Reading the interface between an antibody and ribosomal protein bL21

The starting design is an antibody Fv modelled against the bacterial large ribosomal subunit protein bL21, sitting across a patch of strands and the neighboring loop. All structures and binding effects here come from computation, and none from measurement.

The starting design: VH: DVQLVESGGGLVQPGGSRKLSCAASGFDFKYSAFHWVRQAPEKGLEWVAYILPGGVTKYYADTVKGRFTISRDNPKNTLFLQMTSLRSEDTAMYYCARPARIGGRVKGYMDVWGAGTTVTVSS VL: DIQLTQSPASLAVSLGQRVTISCRASESLLYNGKNLLQWYQQKPGQPPKLLIYAASNLASGVPARFSGSGSGTDFSLNIHPVEEDDIAMYFCQQSLNQKRTFGGGTKLEIK

The target: MYAVINFKGHQYKVKEGDKFVVNRLETEEGKNLTVKEVLMTFDEAETDIKVGHPFVEGGKVELKVLSHRLGDKIRVFKMKAKKRYMRNKGHRQNETVVEVVKIG

Predicted complex (target, then binder):
Amino acid sequence: MYAVINFKGHQYKVKEGDKFVVNRLETEEGKNLTVKEVLMTFDEAETDIKVGHPFVEGGKVELKVLSHRLGDKIRVFKMKAKKRYMRNKGHRQNETVVEVVKIG
Amino acid sequence: DVQLVESGGGLVQPGGSRKLSCAASGFDFKYSAFHWVRQAPEKGLEWVAYILPGGVTKYYADTVKGRFTISRDNPKNTLFLQMTSLRSEDTAMYYCARPARIGGRVKGYMDVWGAGTTVTVSS
Amino acid sequence: DIQLTQSPASLAVSLGQRVTISCRASESLLYNGKNLLQWYQQKPGQPPKLLIYAASNLASGVPARFSGSGSGTDFSLNIHPVEEDDIAMYFCQQSLNQKRTFGGGTKLEIK
């Protein structure tokens, strides 16, 4: 079974056992959280898709927090307008890896 | 009145690009899936692409993968097919189609079709 | 990809006769007790119109002289009695997976 969920402003197509990365969550490593914003559910055949208005009634997806980590380094430019110079800074996104434990 | 109206067809050179539109009315566009299906002159139907509600999940026929992009603009009730690297074998009538919807469930068969828009790829 | 083979490619019959159009799938279309096979009619100059879904269910507004049968890999569309309004192309379509493939079509003409 698949679900499409809305989580932290993004949509994810998920099935049980899937792992994916989101922006850092407050939830402790090893703890679960529940997503109720389930947009649709369907099987692997996609022959009969239950669509929410906007969310599937009684729909939920349980996520388990597997780890928190620092993402890949990216560059962020800073400009100081009154002195007309640029500052090149490294930045890494705080990330959380989650696992889909249960759909429904 | 449930209606789908395609537009944006026309004559285009090989290797060119074209964006098709499908304007929908008479139903709740946001919660529907959509297909593009094409038909070459004097030929049968060929499924091209499929997009689910929400716009995240998309599928393409192997013959168009990497060249065509299906998309949707829910506020404007409009479905799109962006076509690039066009070839002569892409010459066809292009239909948009909506799957049947029963009890809040989207089915695998199409109950509403547009009249189509023709794309002709010729030098 | 699931392949659908239709036969015959074309036929011509007299008004009032029975027509049988076959569709054979490269793998079983049976899923959760349903055969995920559809039939569409396309009259000249018109878009396709749904006739039958899930092998044997008539779509709304379709005359009872149309019927569908079959299971697994072998399916048939039957028209009896054939009327002049039935001059069209007929296509089968599978919905077992996301790639909604169609059969090659069958052209029906009246003698």

Numbering runs sequentially along each chain. Antibody residues are marked heavy or light; unmarked residues belong to the target.

Heavy L52 and P53 in CDR-H2 rest on the strands around M40, and heavy Y59 hydrogen-bonds to K13 and E46. Heavy Y31 in CDR-H1 covers V51 through P54. CDR-H3 pairs its backbone with I49 and V51 and forms salt bridges with D48, while the light chain meets the acidic loop from D43 to T47. Each design is compared with the parent sequence, meaning the best one so far.

Are heavy Y31→W and K107→R, with light Y31→I and S95→K, predicted to make this a weaker binder? Yes, far weaker. The parent sequence has heavy Y31 lying over V51 through P54, heavy K107 paired with D48, light Y31 hydrogen-bonded to D43, and light S95 grazing the loop. The variant has no reliable placement. Losing the light-chain hydroxyl or crowding the loop could matter, but the four mutations cannot be separated.

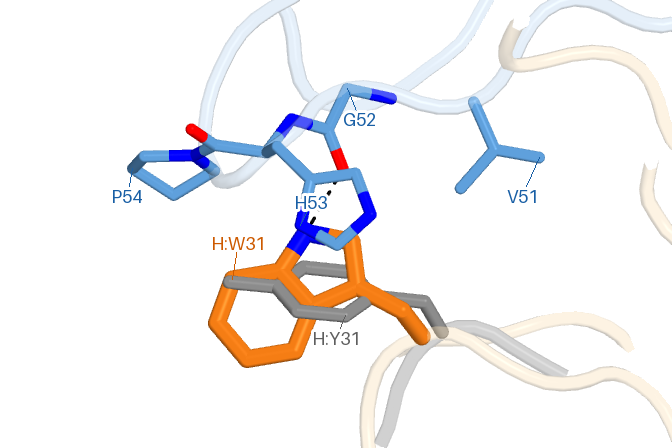
Heavy Y31→W beside target V51 through P54, with the old side chain gray, the new one orange and target residues blue. In every panel, a dashed line is a polar contact in that particular model; the description keeps to bonds found in a majority of the models.

Does the variant with light L96→N and R100→Y outperform the parent sequence in predicted binding? No, it underperforms by a wide margin and finds no dependable pose. In CDR-L3, light L96 only brushes A45 and T47, but light R100 hydrogen-bonds to the backbone of E46. Tyrosine removes a positive charge beside an acidic loop, a plausible cost.

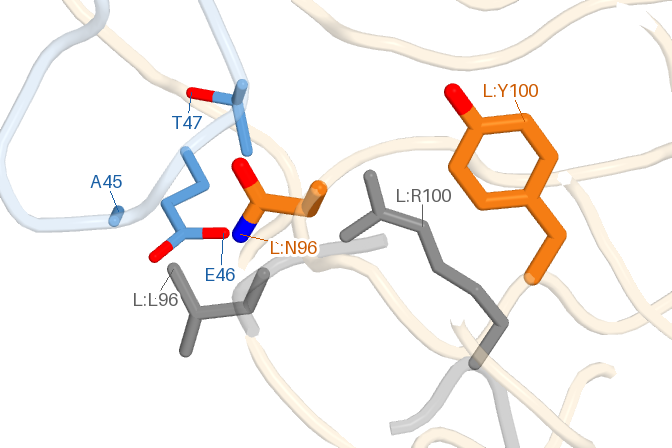
Light L96→N and R100→Y with target A45, E46 and T47.

Might heavy Y59→W with V106→S be expected to bind more poorly? Yes, much poorer binding is expected, and the placement becomes uncertain. Tryptophan lacks the hydroxyl that heavy Y59 offers K13 and E46. Heavy V106 bonds to I49 through its backbone, which serine could also do, though serine is a less natural neighbor for that hydrophobic residue.

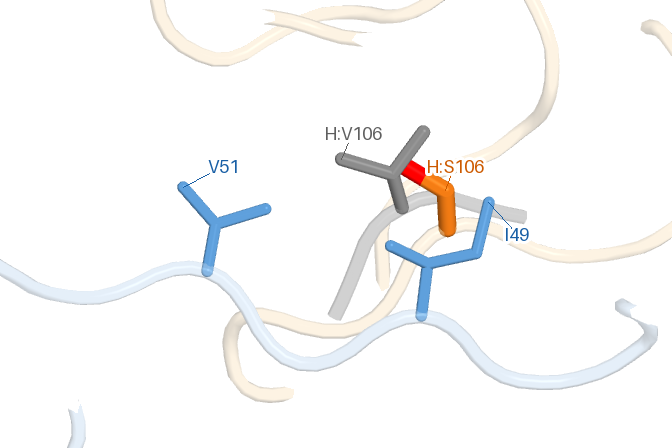
Heavy V106→S with target I49 and V51.

Can you tell whether heavy Y31→N with L52→W weakens predicted binding? It does, greatly, leaving no trustworthy pose. Asparagine gives up the ring that covers V51 through P54. Tryptophan may be too large for the place where heavy L52 meets M40, F42 and I49, although either mutation could be responsible.

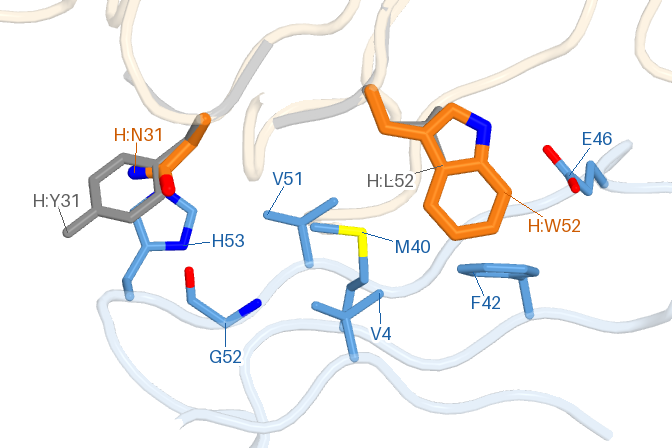
Heavy L52→W and Y31→N, laid onto the earlier design's pose, near target M40, F42, V51 and H53.

What is the predicted outcome of heavy G54→L, T57→K and V106→T, with light Y31→F? A reduction, with no settled pose. In the parent sequence, heavy G54 skims Q11 and M40, and heavy T57 skims V4 and K13, where a lysine might meet like-charge repulsion. The other mutations put a polar group beside I49 and remove the hydroxyl that bonds to D43.

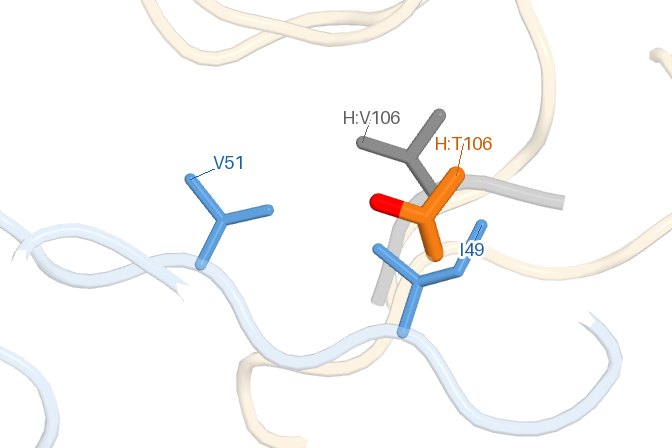
Heavy V106→T with target I49 and V51.

Do heavy L52→F and light S95→T make a weaker binder in the model? No, a stronger one, and both are carried forward. Heavy F52 keeps leucine's contact with F42 and I49, though not M40, and its ring may suit the aromatic F42. Light T95 makes a backbone hydrogen bond with T47, which serine only grazed. Heavy V106 also settles against I49. The gain belongs to the pair.

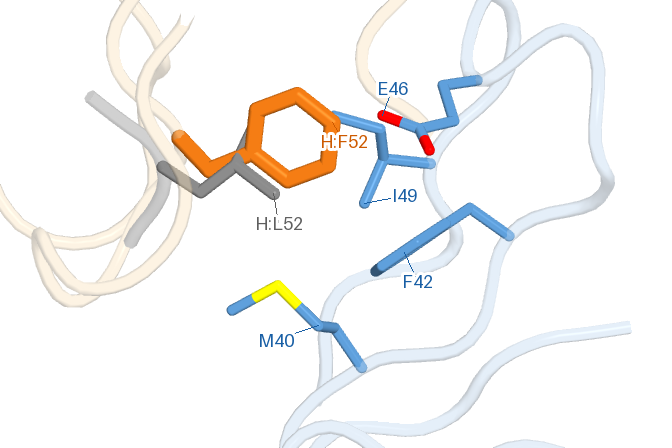
Heavy L52→F with target M40, F42, E46 and I49.

Is a design with heavy G104→F and V106→T, plus light Y31→Q and T95→L, predicted to outperform this new parent sequence? No, it falls far short and cannot be placed reliably. Heavy G104 and V106 pair with the backbone of V51 and I49, an arrangement that a bulky ring or a polar side chain might disturb. The light mutations alter the residues bonded to D43 and T47.

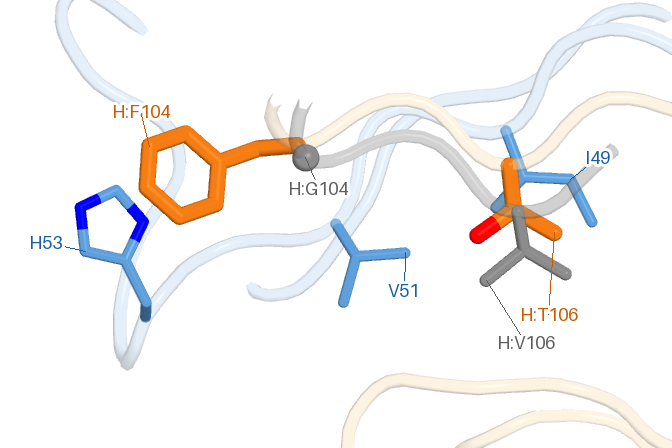
Heavy V106→T and G104→F with target I49, V51 and H53.

Would heavy A33→F with V106→I be expected to bind more poorly? No, it should bind better, and it becomes the parent sequence. Heavy A33 in CDR-H1 makes no lasting contact, whereas phenylalanine reaches M40 and I49. Heavy I106 keeps the backbone bond to I49 and now leans on V51. Heavy F52 shifts from I49 toward V4 and M40, and heavy Y50 gains a hydrogen bond to E46. Heavy G104 and light T95 lose their backbone bonds, so fuller hydrophobic coverage seems to outweigh those losses.

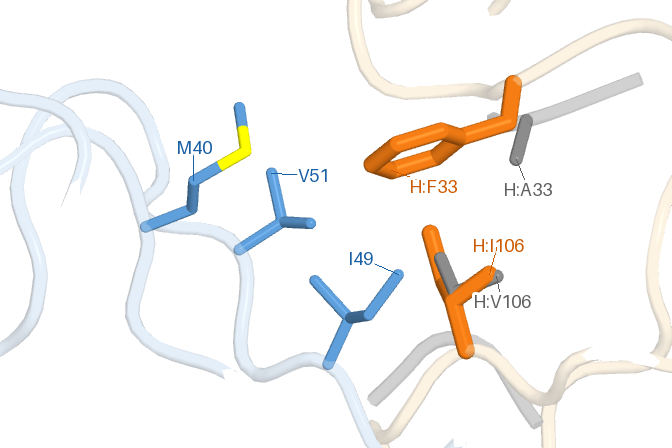
Heavy V106→I and A33→F with target M40, I49 and V51.

And do light Y31→G and L36→S, both in CDR-L1, weaken predicted binding? Yes, sharply, and no clear pose remains. Light Y31 by now rests on D43 and A45 and bonds to the backbone of E44, while light L36 lightly meets A45 and T47. Shrinking both probably leaves this loop with little to rest against.

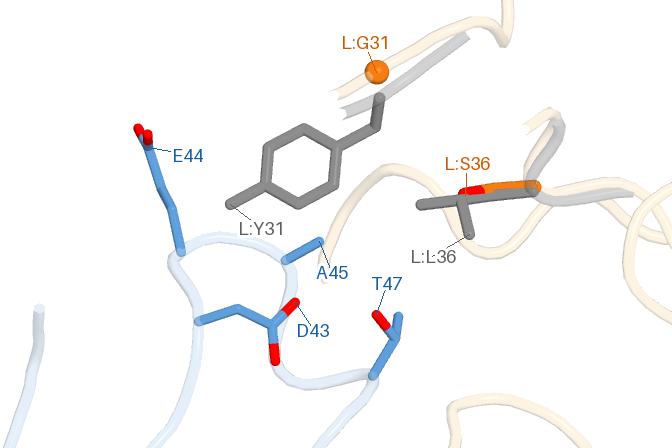
Light Y31→G and L36→S, laid onto the earlier design's pose, with target D43, E44, A45 and T47.

What does the model make of heavy G54→P, Y59→D and G108→A, with light Y31→D? A large reduction in predicted binding, without a credible pose. The aspartates replace tyrosines that contact E46 and D43, bringing negative charge toward an already acidic surface. The glycines make only slight contact, but replacing them could also restrict their loops.

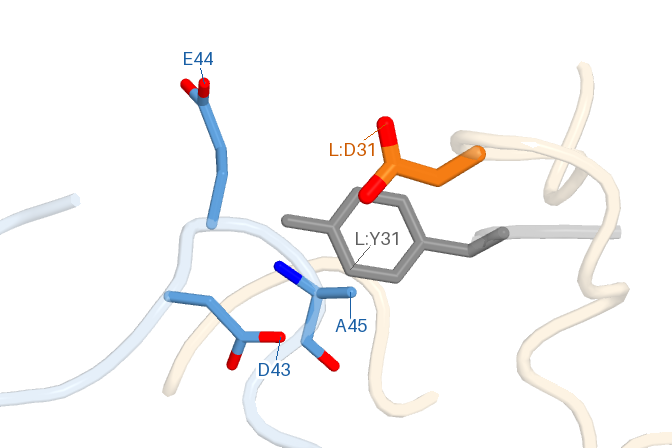
Light Y31→D with target D43, E44 and A45.

Are heavy T57→I and light L96→R predicted to make a weaker binder? No, a stronger one, and the parent sequence takes on both. Heavy I57 packs against V4, where threonine has no steady contact, extending the hydrophobic coverage. Light R96 only brushes E44 and A45, but its charge may suit the acidic loop. Heavy I106 also adds packing on I49, and light Y31 shifts from A45 to E44.

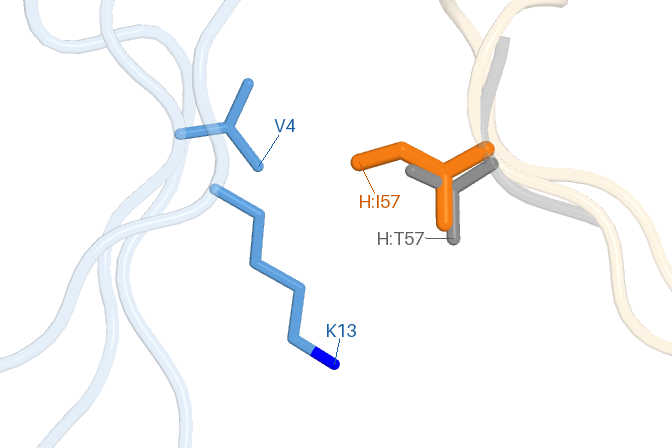
Heavy T57→I with target V4 and K13.

Does heavy G103→N with light R100→K outperform the parent sequence in predicted binding? No, it underperforms. Heavy position 103 stays clear of the target either way. Light K100 trades arginine's hydrogen bonds to the backbone of A45 and E46 for a salt bridge with E46, while heavy F52 and Y59 lose their hold on that glutamate. Light Y31 gains contacts, so the interface alone does not clearly explain the decline.

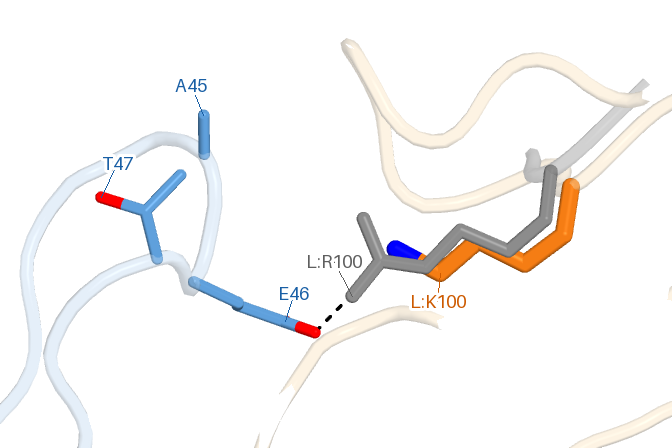
Light R100→K with target A45, E46 and T47.

Might heavy G54→S with K107→H be expected to bind more poorly? Yes, poorer binding is expected. Heavy S54 gains a hydrogen bond to Q11, but heavy H107 only grazes E46 and T47, giving up lysine's salt bridge with D48. Heavy F52 and Y59 again let go of E46, which now forms a salt bridge with light R100. The new polar contacts apparently do not repay the losses.

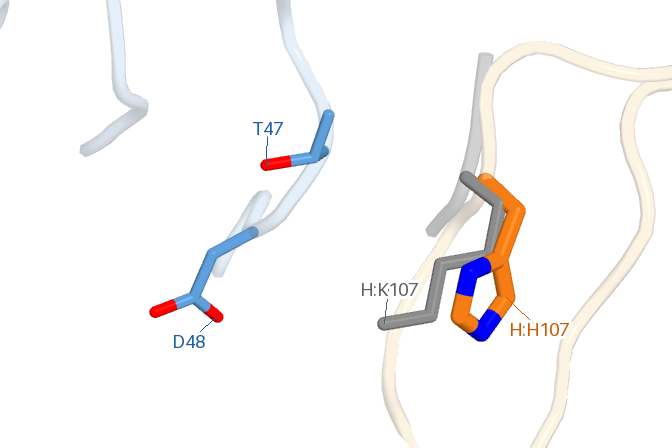
Heavy K107→H with target T47 and D48.

Can you tell whether heavy Y59→N with light Y31→F makes a weaker binder? Yes, it is predicted to be weaker. Asparagine seems too short to reach K13 and E46, and it makes no steady contact. Light F31 still lies on D43 and E44, and adds A45, but has no hydroxyl for the E44 backbone. Despite some new packing elsewhere, heavy F52 loses V4 and heavy I106 loses its packing on I49 and V51.

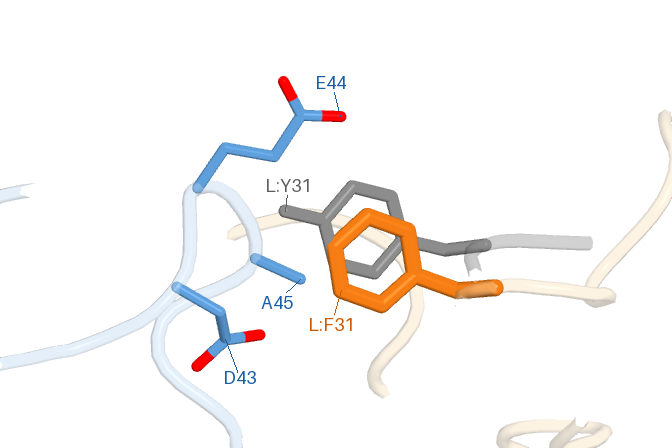
Light Y31→F with target D43, E44 and A45.

What is the predicted outcome of heavy G54→Y, G55→D and P99→N, with light R100→K? An improvement, and all four are kept. Where glycine merely skims Q11, heavy Y54 spreads over V4, L39 and M40, while heavy F52 gives up V4 and heavy P53 gives up M40. Heavy D55 makes no steady contact, and heavy N99 only brushes E46. Light K100 again forms a salt bridge with E46, but it has now appeared in both a loss and a gain. The new ring is a likely contributor, though no design isolates it.

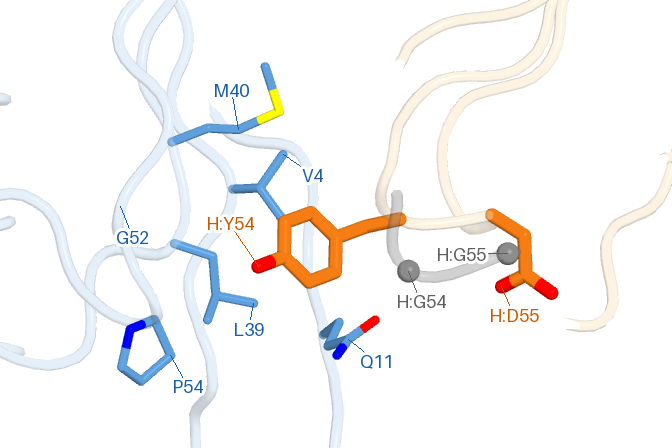
Heavy G54→Y and G55→D near target V4, Q11, L39 and M40.

Do heavy F33→D, Y50→W and Y54→I, with light K100→Y, make a weaker binder in the model? Yes, far weaker, with no reliable pose. Aspartate puts a charge where heavy F33 covers M40, I49 and V51, and isoleucine removes the ring over V4, L39 and M40. The other two mutations take away the hydroxyl and the positive charge that engage E46.

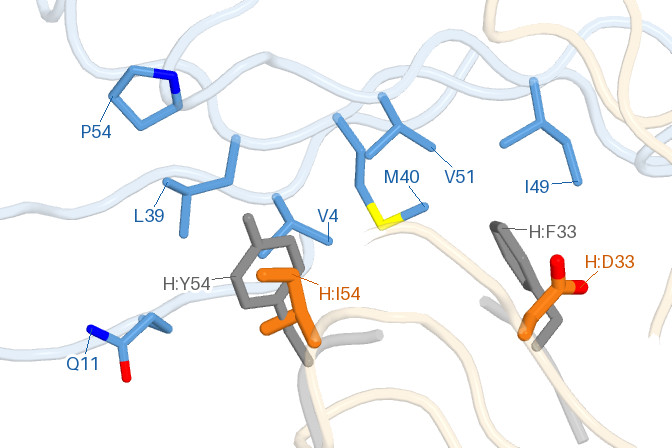
Heavy Y54→I and F33→D near target V4, L39, M40, I49 and V51.

The best design overall carries heavy A33→F, L52→F, G54→Y, G55→D, T57→I, P99→N and V106→I, with light S95→T, L96→R and R100→K. Its predicted binding is far better than that of the start, and its interface is modelled with confidence.

Its sequence: VH: DVQLVESGGGLVQPGGSRKLSCAASGFDFKYSFFHWVRQAPEKGLEWVAYIFPYDVIKYYADTVKGRFTISRDNPKNTLFLQMTSLRSEDTAMYYCARNARIGGRIKGYMDVWGAGTTVTVSS VL: DIQLTQSPASLAVSLGQRVTISCRASESLLYNGKNLLQWYQQKPGQPPKLLIYAASNLASGVPARFSGSGSGTDFSLNIHPVEEDDIAMYFCQQTRNQKKTFGGGTKLEIK

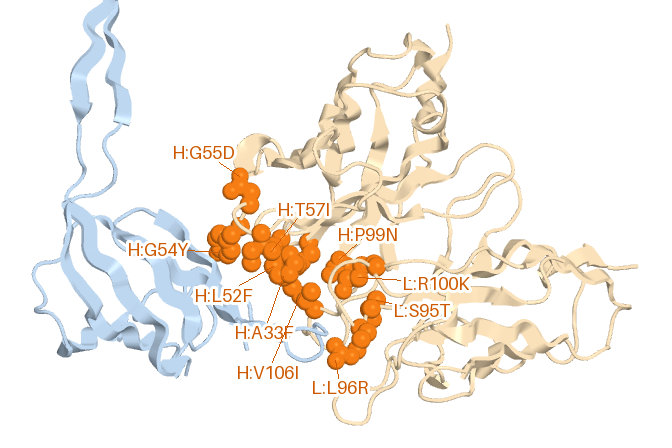
The whole final complex, with the target pale blue, the binder pale orange and side chains that differ from the start as orange spheres.

The predictions favor broad hydrophobic coverage of V4, L39, M40, F42, I49 and V51. Aromatic rings at heavy 31, 33, 52 and 54 and isoleucines at heavy 57 and 106 supply it. Shape appears to matter too, since designs with tryptophan at heavy 52, or leucine or isoleucine at heavy 54, fare worse.

At the acidic loop, they favor positive charges and hydrogen-bond donors. In the final model, light R96 pairs with E44, light Q98 bonds to the E44 backbone, and light K100 and heavy Y50 engage E46. Heavy Y59 bonds to K13, while light Y31 and L36 rest on A45 and T47.

The predictions disfavor replacing the tyrosines at heavy 31, heavy 59 and light 31, putting serine or threonine at heavy 106, removing the charge at light 100, and placing aspartate against the hydrophobic patch or the acidic loop. Every design changes several residues at once, so these preferences are inferences from combinations.